Biochemist: The target is a peptidase C39 domain-containing protein from the Microgenomates group, possibly just one domain of it: MLSSQLISMKPIKQDNPLGCAVACAAFILRITYGESLNLFKNGRNKANSTGFLCKEIIAVLEQIGFKYEYKHVNGKTKKKIRRLNSIVFLRRSKRYPRGHYMVRSANNRWMDPWINFPNKEIEAGCRGRLPERPIYGILEIE

The starting design is a 77-residue minibinder: MATRRELILALFRAMIEEAARYGASPEEARRIARKFRREFVRKIGYGPASGRRFPARFVRRMVRRARRLVREEARRR

Structure prediction before any mutation:
């Protein structure tokens, strides 16, 4: 039985073409996309141009009180990326020319801020499996 | 009794709610987040990552302080 406080957070769509990191942070912090965007230095410009490095996401999470680190995904880390609130960066590919961030959610799913990529009417959702190979994991330090 | 995660999120939510009442700009939001880190995160600590729990009375006191912090920042406008 779920209490109103135990239900996993609803998927958060990105509002900018390169804002998947912002949506992942919003999901972890239980805030809106816009509230999350405000926490990123030069966030609006970057969300429409360069996107965000793993260390920029880490800096935002640390400022709010959650220590994270990033690691290459390999045999040692592949189980760790499946922990709740871990973020993955999916490699650049034909499917994701700029790469893509997703965050581990409840019920063994991945929250995808742009699940219908590249449809310009952006929708978020959850997936059972990653749609591309993860190369970095952004992992909470215990 | 609250976990560290629950306490941090409750404090941050209180900050966000108060900031919304005053229409905080992105720069103001980042400044408030820096002060939040200094006043609450560092005091509560980043580690050890233990199963520490916080009494409801303590959580309520800290939430009141978080709201006061934002109200004080809003008056600087």
């Amino acid at each position: 039985m779920l209490s109103s406080q135990l239900i996993s957070m609803k998927p958060i769509k990105q509002d900018n073409p390169l804002g998947c990191a912002v949506a992942c942070a919003a999901f972890i912090l239980r805030i809106t996309y816009g509230e999350s965007l405000n926490l990123f230095k030069n966030g609006r410009n970057k969300a429409n141009s360069t996107g965000f490095l793993c260390k920029e996401i880490i800096a935002v999470l640390e400022q709010i009180g959650f220590k994270y680190e990033y690691k290459h995904v390999n045999g040692k880390t592949k189980k760790k990326i499946r922990r709740l609130n871990s973020i993955v960066f999916l490699r650049r590919s034909k499917r994701y020319p700029r790469g893509h961030y997703m965050v581990r959610s409840a019920n063994n799913r991945w929250m995808d801020p742009w699940i219908n990529f590249p449809n310009k009417e952006i929708e978020a959702g959850c997936r059972g499996r990653l749609p591309e190979r993860p190369i970095y994991g952004i992992l909470e330090i215990e | 009794m609250a976990t560290r995660r629950e306490l941090i999120l409750a404090l941050f939510r209180a900050m966000i709610e108060e900031a919304a009442r005053y229409g905080a700009s992105p720069e103001e939001a980042r400044r408030i987040a820096r002060k939040f880190r200094r006043e609450f995160v560092r005091k509560i600590g980043y580690g050890p990552a233990s199963g520490r729990r916080f009494p409801a009375r303590f959580v309520r006191r800290m939430v009141r302080r978080a709201r006061r912090l934002v109200r004080e920042e809003a008056r600087r406008r």

How does it sit?

Structural biologist: All structures and binding outcomes here are computed, not measured. The binder's first helix lays I8, L9 and F12 on a hydrophobic patch formed by target L29, I31, L39, I64 and F66. Its second helix runs past target N38, L39 and Q63. Binder R4, R5 and R30 hydrogen-bond to the target's backbone. This design is our first template.

Biochemist: What happens with L9R+P26Q+A49P?

Structural biologist: That variant is a far poorer predicted binder, with no reliable pose. In the template, L9 rests on target L29, R30 and F66, P26 touches target N38, and A49 has no steady partner. Putting a charge into the hydrophobic patch is a plausible cause, though not isolated.

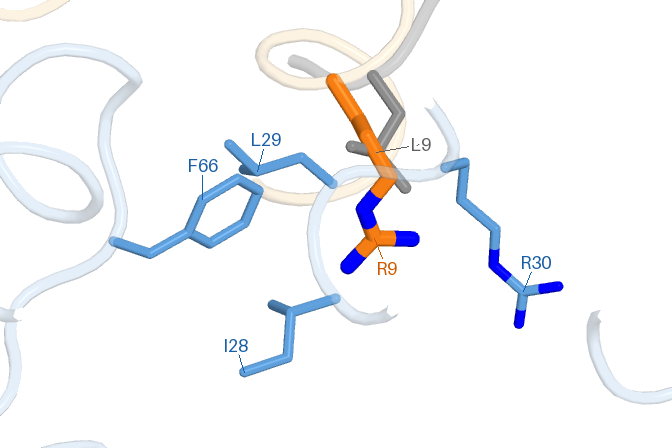
L9R on the earlier design's pose near target I28, L29, R30 and F66, with the old side chain gray, the new one orange and target residues blue. Only one of the repeated predictions is pictured each time, with dashes for its possible hydrogen bonds; the text counts only contacts that most of the models share.

Biochemist: And F12L+R37H?

Structural biologist: This is a better predicted binder and becomes the template. Leucine at 12 keeps target I31 and I64 while trading L39 for L29. Histidine at 37 still lies against target Q63 and adds hydrogen bonds to the backbone of E62 and Q63. Either the compact leucine or the new bonding could be responsible.

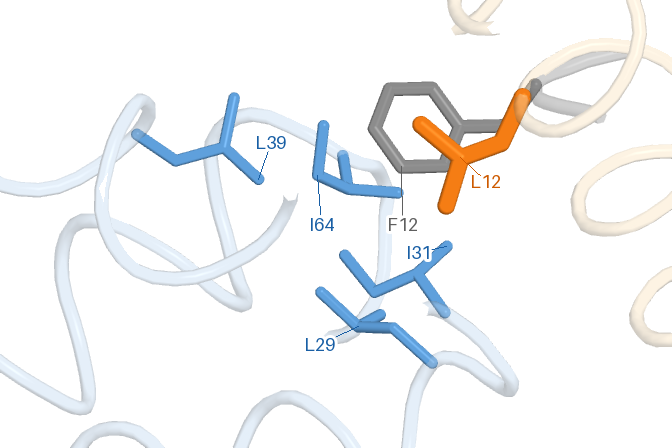
F12L with target L29, I31, L39 and I64.

Biochemist: How about I16E+R30H+Y46W?

Structural biologist: It is a much poorer predicted binder and has no dependable placement. Binder R30 bonds to the backbone of target N38 and F40, which the shorter histidine may not reach. Glutamate at 16 would face the like-charged target E35, and tryptophan enlarges a loop residue resting on target G65 and K67.

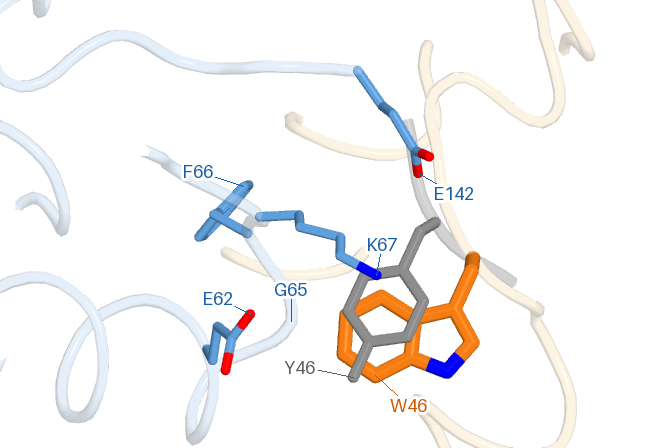
Y46W with target E62, G65, F66, K67 and E142.

Biochemist: What does R5E+I8L+L9F do?

Structural biologist: It gives a far poorer predicted binder, with no trustworthy pose. Binder R5 is near the like-charged target R30, so reversing its charge looks attractive, but glutamate cannot donate arginine's hydrogen bond to the backbone of target I28. The other substitutions reshape both side chains packed beside it on target F66.

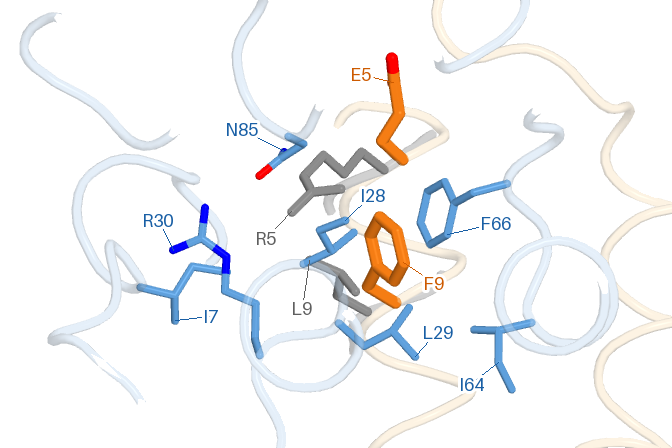
L9F and R5E on the earlier design's pose, with target I28, L29, R30 and F66 among the neighbors.

Biochemist: Next, L9I+R13I+R30E?

Structural biologist: Again a far poorer predicted binder, and its position is uncertain. Isoleucine moves the branch point of the side chain against target L29 and F66. Replacing the arginines removes the groups that bond to the backbone of target R30, N38 and F40, so the subtle change at 9 cannot be judged alone.

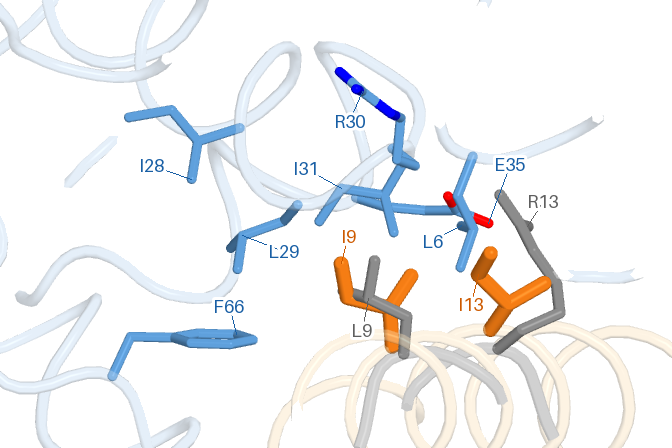
L9I and R13I, with target L29, R30, I31, E35 and F66 among the neighbors.

Biochemist: And R5Q+L12Y+R30E?

Structural biologist: The result is a much poorer predicted binder without a credible pose. The arginines that bond to target I28, N38 and F40 are gone, and glutamate would probably repel the backbone carbonyls. Tyrosine also brings bulk and a hydroxyl to where L12 meets target L29, I31 and I64.

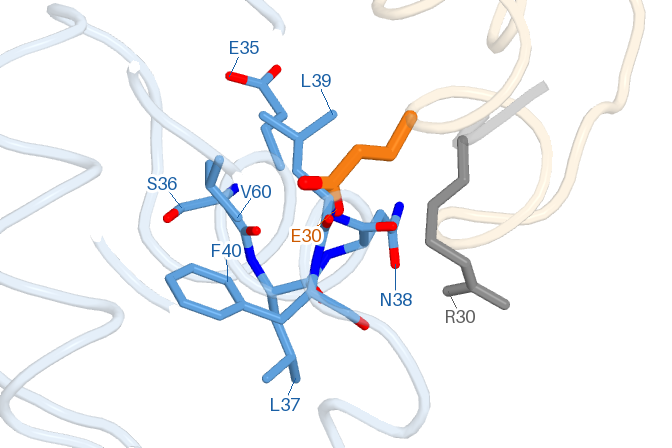
R30E on the earlier design's pose, with target N38, L39 and F40 among the neighbors.

Biochemist: What about I8T+A33F?

Structural biologist: That is a poorer predicted binder, though less drastically so. Threonine keeps target I64 and F66 but loses G65. Phenylalanine at 33 lies against target L39, Q63 and I64, replacing alanine's backbone hydrogen bond with Q63. Binder R5 swaps its bond to target I28 for a salt bridge with E140, and binder R30 gains packing on target F40. The new contacts apparently don't repay the losses.

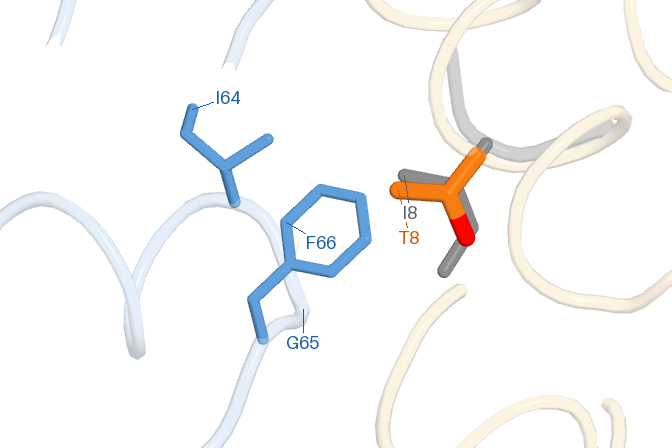
I8T with target I64, G65 and F66.

Biochemist: How does R5E+P26S+V59E fare?

Structural biologist: As a far poorer predicted binder, lacking a settled pose. V59, in the third helix, has no steady target contact, and P26 touches only target N38. Losing R5's hold on target I28 and F66 is the likeliest interface explanation, although the other substitutions could disturb the binder's fold.

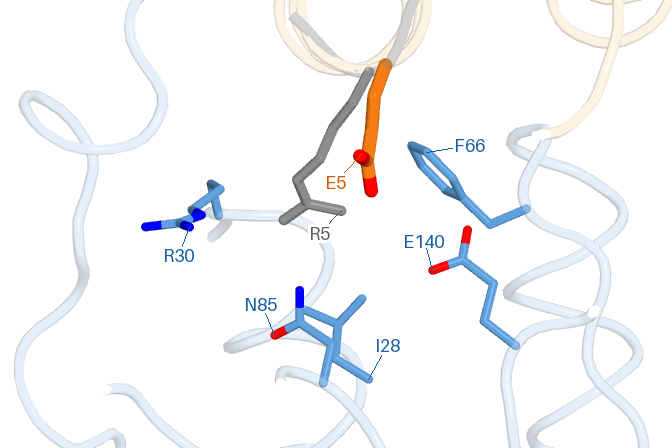
R5E on the earlier design's pose, with target I28, R30, F66, N85 and E140.

Biochemist: And I8L+R34Q+V59F?

Structural biologist: This too is a much poorer predicted binder that cannot be placed with confidence. R34 only grazes target Q63, whereas I8 sits on target I64, G65 and F66. That suggests isoleucine's shape matters as well as its hydrophobicity, but a bulky residue at 59 might also upset the fold.

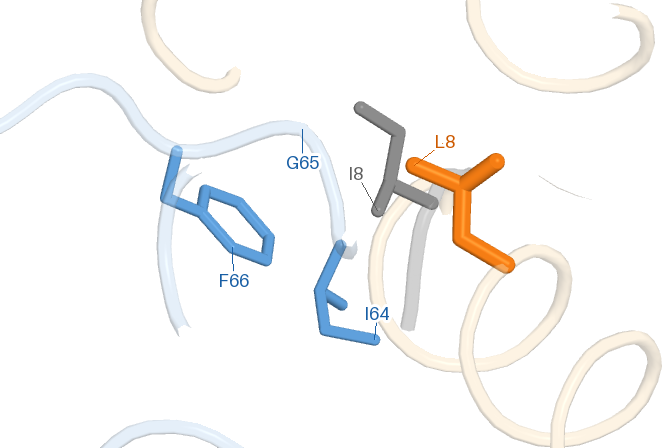
I8L with target I64, G65 and F66.

Biochemist: What comes of L9A+A10N+I16L?

Structural biologist: A far poorer predicted binder, with no clear pose. Alanine probably leaves a gap where L9 covers target L29, R30 and F66. A10 has no steady partner, and the substitution at 16 reshapes a side chain lying against target E35.

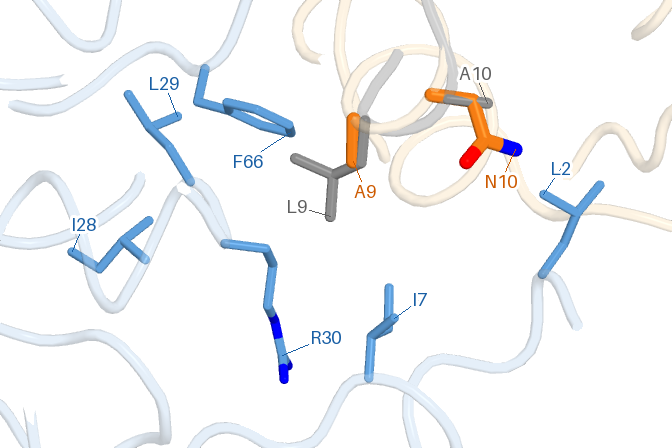
L9A and A10N on the earlier design's pose, with target L2, L29, R30 and F66 among the neighbors.

Biochemist: And E6R+L9D?

Structural biologist: It is a far poorer predicted binder, again without a reliable placement. E6 makes no steady target contact in this template, so suspicion falls on aspartate at 9. Burying a short, charged side chain against target L29 and F66 should be costly, even with target R30 nearby.

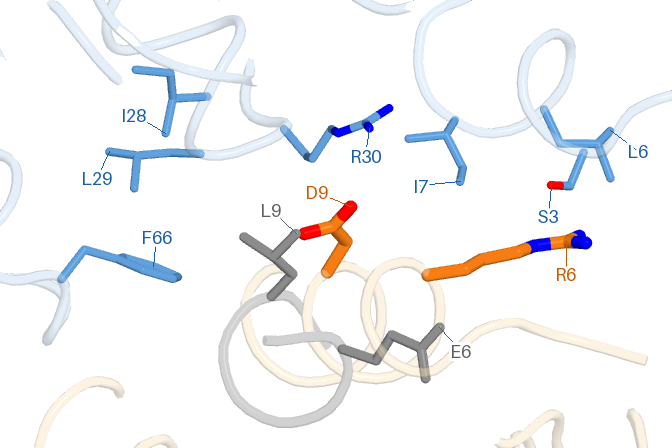
L9D and E6R, with target L6, L29, R30 and F66 among the neighbors.

Biochemist: What of A10R+R34Y+V41T?

Structural biologist: That makes a much poorer predicted binder despite some new contacts. Tyrosine at 34 rests on target Q63 and bonds to the backbone of L39, while arginine at 10 brushes target M1 and L2. However, threonine loses V41's packing on target G65, and binder A33 loses its backbone bond with target Q63. The second helix may be seated less well.

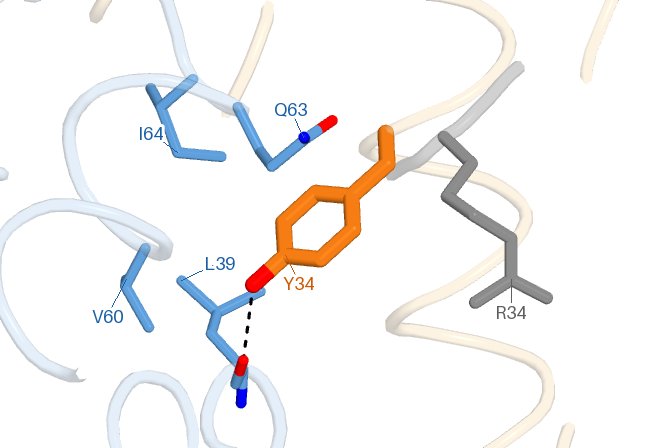
R34Y with target L39, V60, Q63 and I64.

Biochemist: How about A10E+A29I+A56Y?

Structural biologist: We get a better predicted binder, which takes over as the template. Isoleucine at 29 packs against target N38, which alanine only skimmed. Glutamate at 10 grazes target Q5, and Y56 has no steady partner. The backbone bond with target Q63 passes from binder A33 to R34. Fuller packing may help, but no substitution can be credited separately.

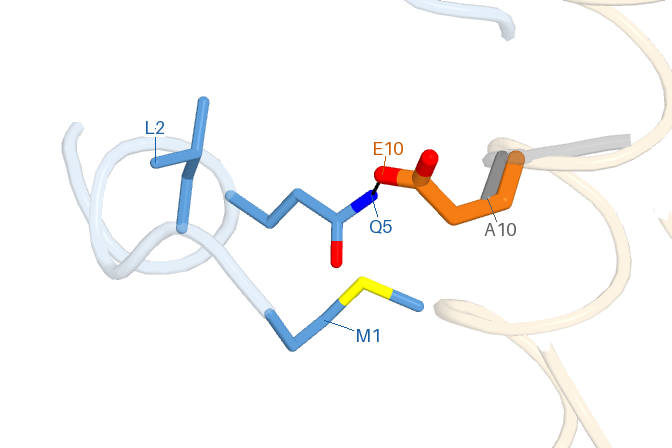
A10E with target M1, L2 and Q5.

Biochemist: And A33H+F36W+Y46H?

Structural biologist: The variant is a far poorer predicted binder, and its pose shifts. The old residues touched target L39, Q63, I64 and K67, but none of the replacements holds a steady contact. Binder I29, R30 and R34 also lose contacts with target N38, K41 and Q63, respectively. Extra bulk at 33 and 36 may push the second helix away.

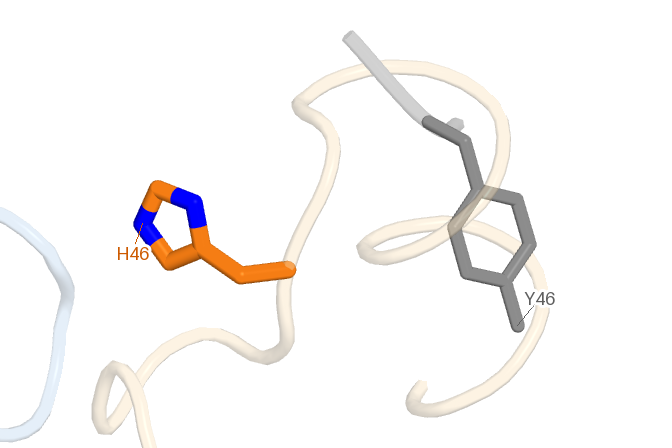
Y46H with the old binder laid onto the new pose, and no target residue near enough to draw.

Biochemist: What does E6W+R13S+Y56L give?

Structural biologist: An about equally good predicted binder, so the template stays. E6's packing on target Q5 goes, as do R13's salt bridge with target E35 and its bond to the backbone of target R30. Position 56 has no steady contact either way. Those contacts seem dispensable, unless the substitutions offset one another.

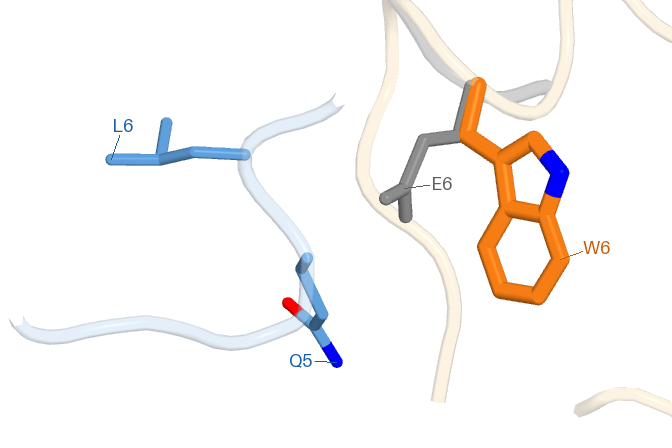
E6W with target Q5 and L6.

Biochemist: And I16Q+F36Y?

Structural biologist: It is neither a better nor a poorer predicted binder to any clear degree, and is not kept. Glutamine stays against target E35 but loses I31. Tyrosine preserves the packing on target I64 and adds a hydrogen bond to its backbone. Both positions appear to tolerate these neutral polar groups.

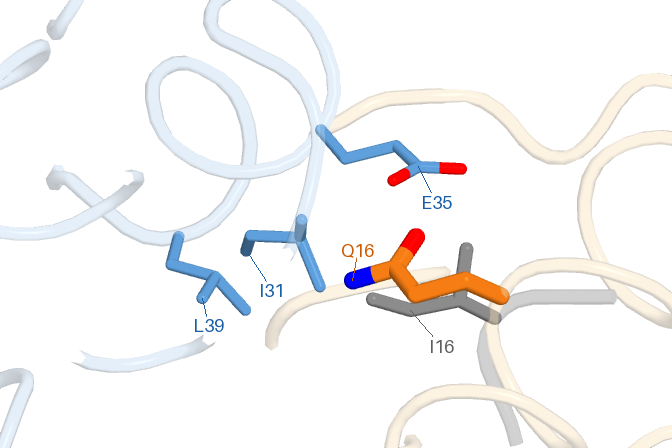
I16Q with target I31, E35 and L39.

Biochemist: Which design is best overall?

Structural biologist: The one carrying F12L+R37H and A10E+A29I+A56Y. It is a far better predicted binder than the start, with a confidently modelled interface: MATRRELILELLRAMIEEAARYGASPEEIRRIARKFHREFVRKIGYGPASGRRFPYRFVRRMVRRARRLVREEARRR

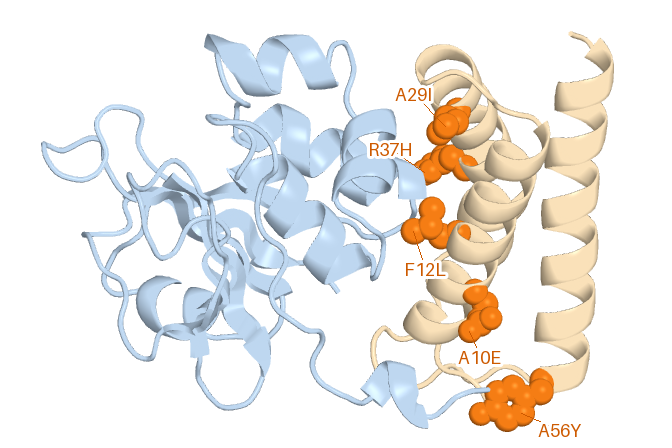
The final complex, with the target pale blue, the binder pale orange and side chains that differ from the start as orange spheres.

Biochemist: So what does this target want from a binder?

Structural biologist: The predictions favor aliphatic side chains on target L29, I31, I64 and F66, specifically binder I8, L9 and L12. Around them, they favor hydrogen-bond donors for the target's backbone: arginine at binder positions 4, 5 and 30, and histidine at 37. The best design also has isoleucine at 29 against target N38, an aromatic at 36 on I64, valine at 41 on G65 and tyrosine at 46 on K67. Binder positions 6, 13, 16 and 56 look more forgiving.

They disfavor charge or altered shape at 8 and 9, replacing the arginine at 5 or 30, and crowding at 33. Every variant with such a change is a poorer predicted binder, but each carries other substitutions too, so these rules remain inferences.